Recognition of a SnoaL-like protein by a nanobody

The target was a SnoaL-like domain-containing protein from Sphingomonadaceae.

Target sequence: MTNPAARRAHLRTLFSTLIEAYGNKDFDTFARYVHAEAEFDWPYLPIPDFPDRMVGRDAFIATSRAGMEDCDGYHHTVDRFYDMADPDTMLVEYHSGTVLRSSGKRYANKYLGILRFEGDLVVYWREYVNPLPIIEAFGLGFQNEALAEQRT

Starting nanobody: QVQLVESGGGLVQAGGSLRLSCTASGRTESILGMAWFRQAPGKERDRVSAIMLYVDNTWYHDSVKGRFTISRDNAKNTVYLQMNSLKPEDTAVYYCAAAKNFFLSLESSYAYWGQGTQVTVSS

Predicted starting complex, target first:
């Protein structure tokens, strides 16, 4: 019988390993800790054509590999874990930082993750992103519309 | 880096069908989505349909929903536009475009463009 504190400590070590691997484009290590049918979502991702929800580890990795082509990785670092009543549910803060090759622009973000594990595998991962760094890094027009309205 | 080649345009009678193809070559691993745009004389260029290459997501302009179908063959780096029940209003130069980011609704996201293929629908 595993006590909740030991379970949380185990999963925190596991998450720290997988998120560091992911952020450095080590998708082989990342994949070892993710269920093949894992569910992902991003409630505030500022990408209208991107699906609200993605199912499947391999689809997620393929998308991530393509999305990271313009950098050597996002370089994720864990900031803080919070104790949840269910030790298989994780609430974690983490951040990233990189330089985009094509533009030379810096991209950094901070995240709040809600994850659920079954055994040693992620089966669910909701990632709250800050949409503004994404909008700025990719030259989206949201900022220009807000400024134009303020002029009137 | 990425070259896009369209084919399949031509002249067709109203009610007919055409299938456009767009094949990407070069550094295609960085492309996240592809789209078809069209431009008729004297009009602005409009997005007709778009598809994400690594997730199951497609988009259609309201004027073509139910008549046009976008699809992909990732092994061939090719995107297709099946155009059925064609109308004279569909007459335009059709362009294939490829995006390096996920913002497929923004024309500025499309870094690579084909030279276009003419579609003419006679009444």

The site comprised a helix bearing Ala62 to Met68, with Glu69 just beyond it, a loop from Ile47 to Pro51, and nearby Met54, Tyr74, Phe138 and Leu140. Numbering is sequential along each chain and follows no antibody scheme. All structures and outcomes were computed, and none was checked by experiment.

At the start, the nanobody's Arg27 and Arg47 formed salt bridges with the target's Glu69 and Asp49, respectively. CDR2 lay against the helix and loop, while CDR3 set Phe102 and Phe103 against largely apolar side chains. Every mutation was made in the nanobody, on the best design so far, called the parent.

The first design combined Tyr54→His in CDR2 with Asn101→Gly in CDR3, and predicted affinity rose. Tyr54 had covered the target's Ala62, Thr63 and Ala66, whereas histidine touched only Ala62, and glycine gave up the contact of Asn101 with the target's Phe138. Nearby, CDR3's Phe103 gained the target's Pro48 and Phe102 lost Thr63. Glycine may have let CDR3 settle differently, but neither mutation was tested alone. Both were carried forward.

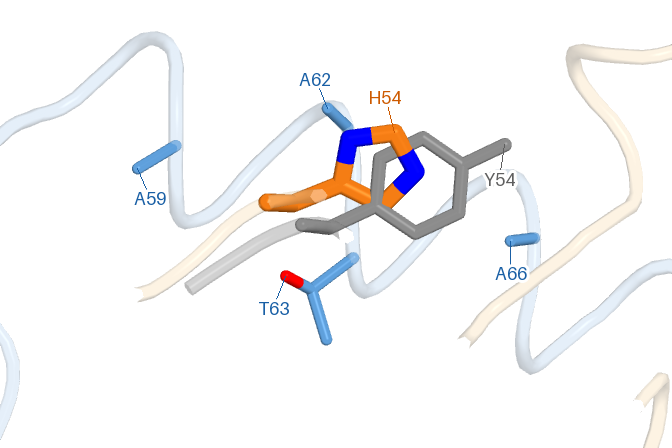
Tyr54→His beside the target's Ala62, Thr63 and Ala66, with the old side chain gray, the new one orange and target residues blue. Dashes in these pictures mark polar contacts in a single prediction; the text goes by what most predictions agree on, which may be fewer bonds.

Glu29→Ile with Ile31→Met, both in CDR1, was predicted to be severely damaging. The original residues had only grazed the target's Ala66, and the variant had no reliable binding pose. Such marginal contacts did not account for the loss, and the pair was discarded.

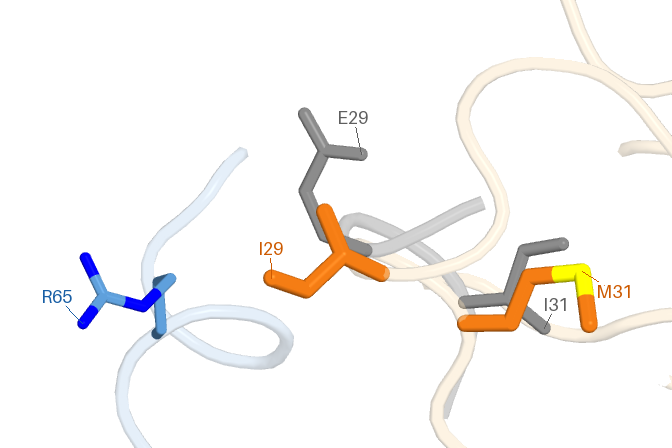
Glu29→Ile and Ile31→Met near the target's Arg65.

With Leu104→Arg in CDR3, predicted affinity fell steeply. Leucine had rested against the target's Asp49, which might seem an inviting partner for arginine, yet no convincing complex emerged. That aspartate had been paired with the nanobody's Arg47 from the start, so a second long cation may have crowded the spot. Leucine stayed.

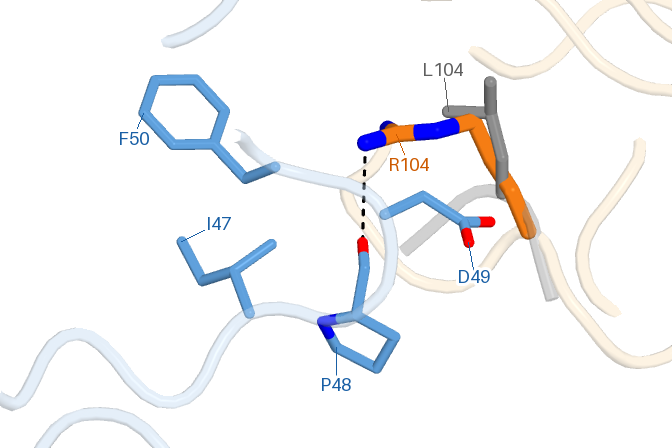
Leu104→Arg beside the target's Ile47, Pro48, Asp49 and Phe50.

Ala111→Pro, farther along CDR3, was predicted to diminish binding. Neither residue made a lasting contact with the target, so any effect was presumably indirect: proline restricts the backbone and could have altered the loop's shape. The parent was unchanged.

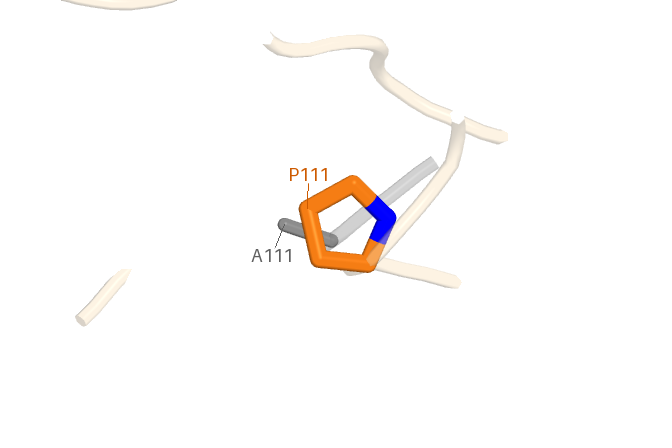
Ala111→Pro, with no target residue close enough to be drawn.

Lys100→Ser, also in CDR3, was predicted to boost binding. Neither side chain engaged the target steadily, and the nanobody's Leu32 and Val55 lost their respective contacts with the target's Gly67 and Pro51. The contacts therefore left the gain unexplained, although a small neutral residue may have suited the base of the loop better. This design became the parent.

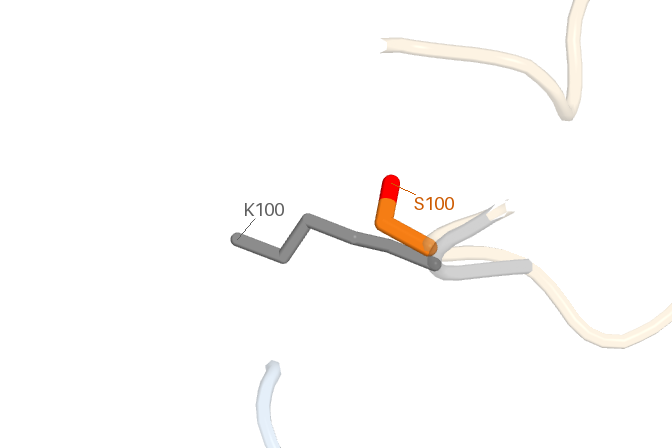
Lys100→Ser, with no target residue within drawing range.

Predicted affinity dropped sharply with Val55→Lys in CDR2. Valine had lain against the target's Met54, and the variant could not be placed with confidence. A long, charged side chain was probably a poor match for this apolar patch, and valine was retained.

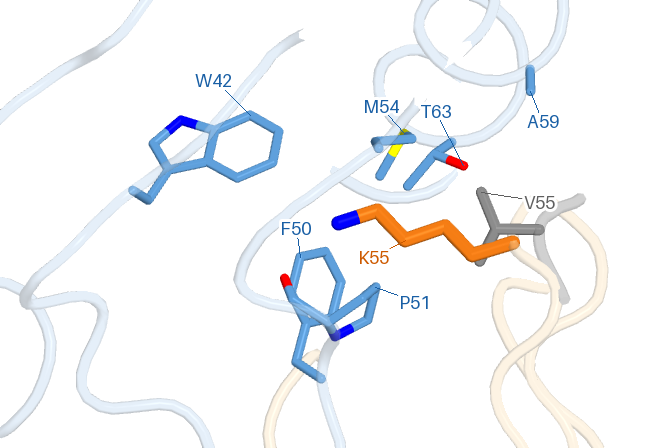
Val55→Lys, laid onto the parent's pose, near the target's Phe50, Pro51, Met54 and Thr63.

Phe102→Tyr in CDR3 was predicted to be damaging. The ring kept its contacts with the target's Ile47, Phe50, Gly67 and Phe138, and the residue added hydrogen bonds to Tyr74 and the Gly67 backbone. The contacts thus looked better than the outcome; perhaps the new bonds did not repay the cost of removing water from a hydroxyl. The mutation was dropped.

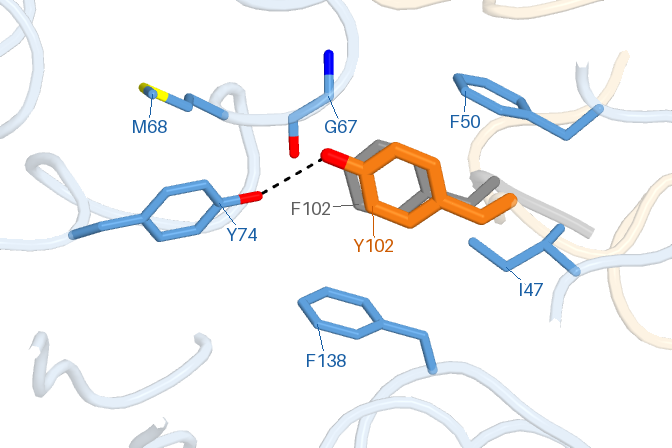
Phe102→Tyr among the target's Ile47, Phe50, Gly67, Tyr74 and Phe138.

Leu106→Asp in CDR3 lowered predicted affinity. Leucine had only brushed the target's Gly139, and aspartate brushed Gly139 and Leu140, offering a charge with no evident partner. Among other shifts, the nanobody's Glu29 came close to the like-charged Glu69 of the target, and CDR2's Trp59 lost the target's Asp49. Any of these could have contributed, and the parent stood.

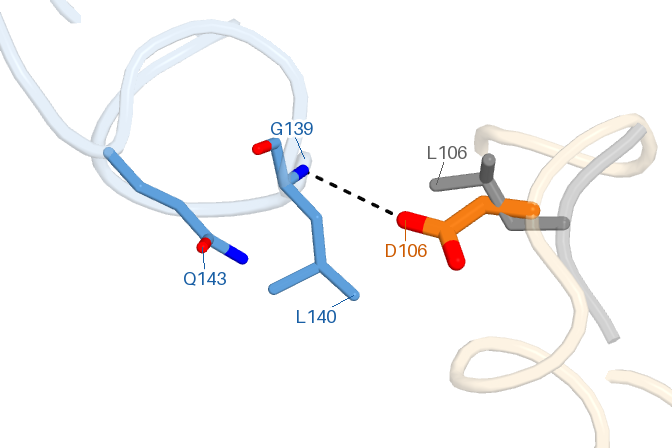
Leu106→Asp near the target's Gly139, Leu140 and Gln143.

Predicted affinity fell with Phe103→Asn in CDR3. Phenylalanine had spanned the target's Ile47, Pro48, Ile134, Phe138 and Leu140, and asparagine kept only Leu140. A polar amide was probably ill suited to this hydrophobic surface, and it was not adopted.

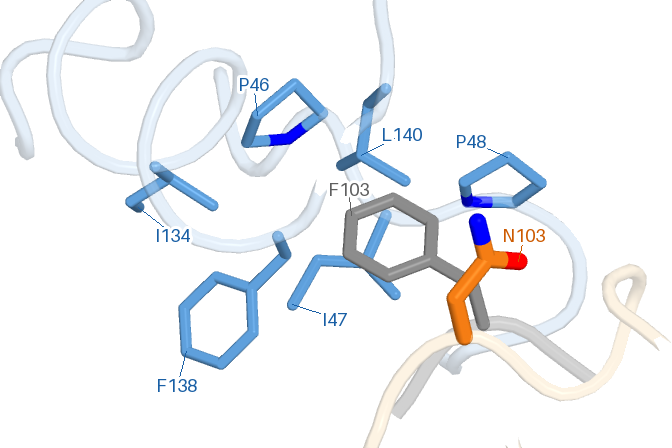
Phe103→Asn facing the target's Ile47, Pro48, Ile134, Phe138 and Leu140.

Ser105→Ala in CDR3 was predicted to be tolerated, with essentially no change. Serine had skimmed the target's Pro48 and Asp49, while alanine rested on Pro48. The hydroxyl appeared dispensable, but with nothing gained, serine remained.

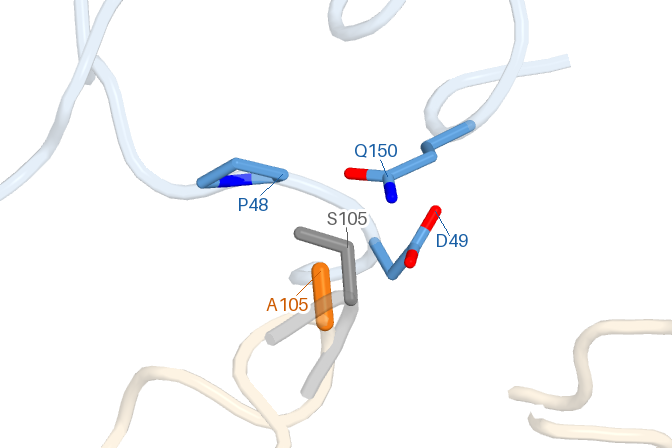
Ser105→Ala beside the target's Pro48 and Asp49.

Pairing Leu32→Tyr in CDR1 with Phe103→Tyr in CDR3 was predicted to diminish binding greatly. Leu32 had sat against the target's Phe50, Thr63 and Ala66, and Phe103 on the hydrophobic surface around Phe138; the variant found no dependable pose. Extra bulk at the first position or a hydroxyl at the second could have been responsible. Neither was kept.

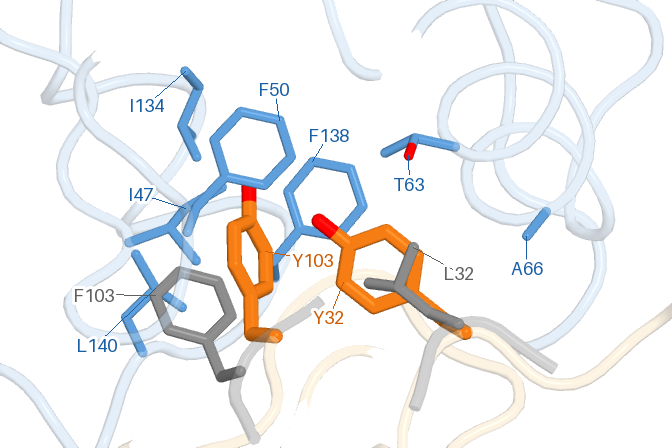
Leu32→Tyr and Phe103→Tyr with the target's Phe50, Thr63, Ala66, Phe138 and Leu140.

For Leu106→Tyr, predicted affinity declined. A glancing contact with the target's Gly139 gave way to an equally faint one with Phe142, and the nanobody's Phe103 lost the target's Ile134. Like aspartate, tyrosine found no firm partner here and may have unsettled the rest of CDR3. Leucine was again retained.

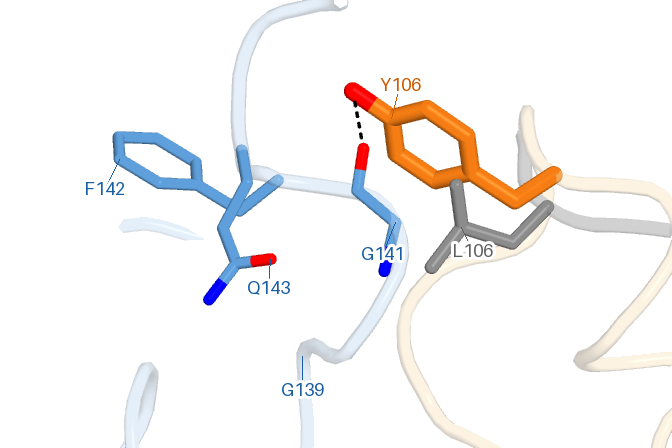
Leu106→Tyr near the target's Gly139, Phe142 and Gln143.

Phe102→Leu was predicted to weaken binding. Leucine still reached the target's Ile47 and Phe138 but lost Phe50 and Gly67, suggesting that a smaller, nonaromatic side chain underfilled the space between loop and helix. The parent was kept.

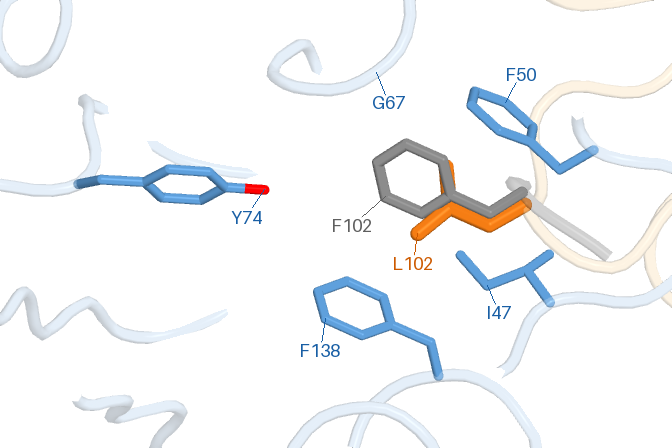
Phe102→Leu among the target's Ile47, Phe50, Gly67, Tyr74 and Phe138.

Val55→Ile together with Asn57→Leu, both in CDR2, brought a large fall in predicted affinity. Val55 had touched the target's Met54, while Asn57 had lain on Pro51 and hydrogen-bonded to the Asp49 backbone. No credible pose remained. Leucine's side chain could not supply that bond, a plausible cause, although the larger isoleucine may also have mattered. Both were set aside.

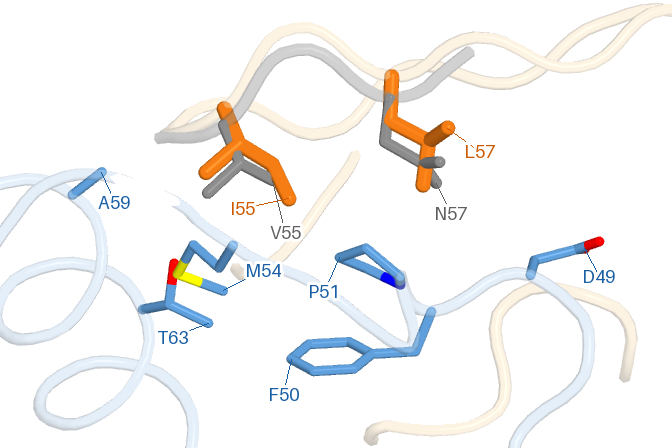
Val55→Ile and Asn57→Leu near the target's Asp49, Phe50, Pro51 and Met54.

Phe103→Val was predicted to be advantageous. Valine kept the target's Phe138 and Leu140 but released Ile47, Pro48 and Ile134, and the nanobody's Leu32 lost the target's Thr63 and Ala66. The gain evidently did not come from broader contact. Set beside the asparagine result, it suggested that this position needed apolar character more than size, and that a compact residue might let CDR3 reseat itself. Valine entered the parent.

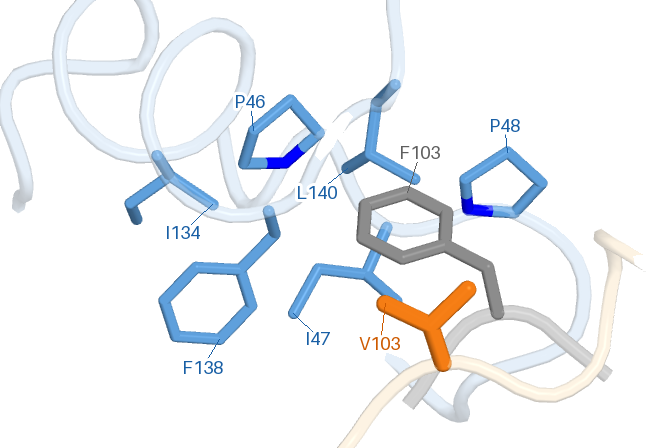
Phe103→Val facing the target's Ile47, Pro48, Ile134, Phe138 and Leu140.

With Phe102→Trp, predicted affinity rose. In the new parent, phenylalanine had contacted the target's Phe50, Ser64, Gly67, Met68 and Tyr74. Tryptophan kept these except Met68, added Ile47, Thr63 and Phe138, and hydrogen-bonded to Tyr74 and the Gly67 backbone. Tyrosine had bonded to the same partners without benefit, so fuller packing by the larger ring was the likelier explanation, possibly helped by the neighboring Val103, which the tyrosine design lacked. Tryptophan was carried forward.

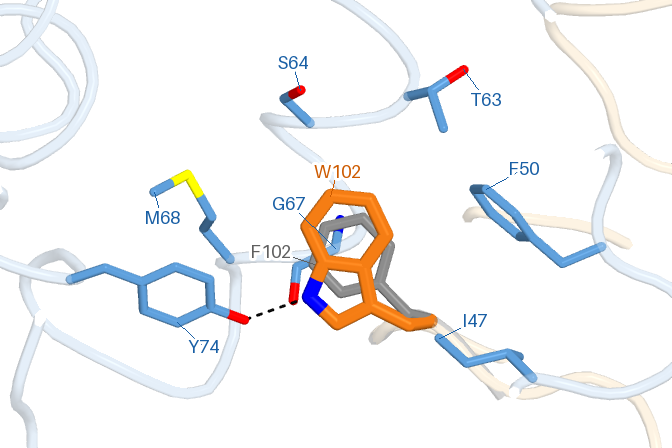
Phe102→Trp among the target's Ile47, Phe50, Thr63, Ser64, Gly67, Met68 and Tyr74.

His54→Trp with Trp59→Phe, both in CDR2, was predicted to be highly damaging. Histidine had rested on the target's Ala62 and Trp59 on Asp49, and the variant's pose was unresolved. An indole may have been too bulky against the helix, or phenylalanine an inadequate neighbor for the aspartate; the pairing left this open. The parent was retained.

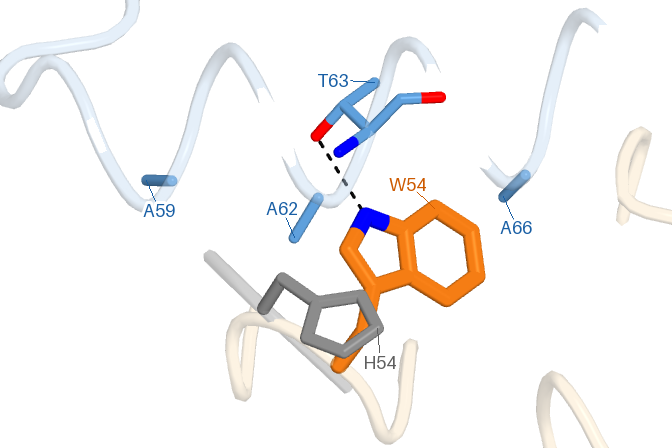
His54→Trp beside the target's Ala59, Ala62, Thr63 and Ala66.

The best design overall therefore carried Tyr54→His, Lys100→Ser, Asn101→Gly, Phe102→Trp and Phe103→Val. Its predicted binding was far better than that of the starting nanobody, and its interface was modelled with confidence. In this complex, Ser100 lay against the target's Glu69, Gly101 formed a backbone-to-backbone hydrogen bond with Ala66, and Val103 rested on Leu140.

Final nanobody: QVQLVESGGGLVQAGGSLRLSCTASGRTESILGMAWFRQAPGKERDRVSAIMLHVDNTWYHDSVKGRFTISRDNAKNTVYLQMNSLKPEDTAVYYCAAASGWVLSLESSYAYWGQGTQVTVSS

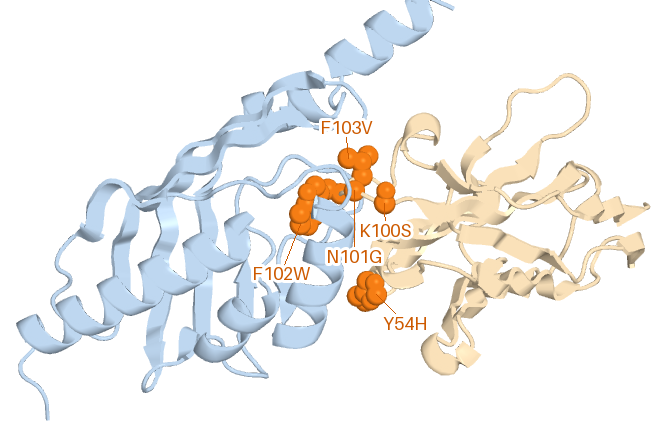
The whole final complex, with the target pale blue, the nanobody pale orange and side chains that differ from the start as orange spheres.

For this target, the predictions favored a large aromatic residue at nanobody position 102, best supplied by tryptophan, between the target's Ile47, Phe50, Tyr74, Phe138 and the helix around Gly67. Beside it, they favored a compact apolar residue at 103 and serine over lysine at 100, with Gly101 and His54 supported only as a pair. The rest of the modelled interface relied on the nanobody's Val55 against Met54, Asn57 and Trp59 at the Asp49 loop, and Arg27 and Arg47 paired with Glu69 and Asp49. Position 105 accepted serine or alanine.

The predictions disfavored positive charge at nanobody positions 55 and 104, asparagine at 103, leucine or tyrosine at 102, aspartate or tyrosine at 106, and proline at 111. The paired mutations that enlarged Leu32 or His54, replaced Asn57, or altered Glu29 and Ile31 also argued for caution, though none could be blamed singly. Overall, the models favored one well-filled aromatic site flanked by small residues, and extra contacts or hydrogen bonds alone were a poor guide to predicted affinity.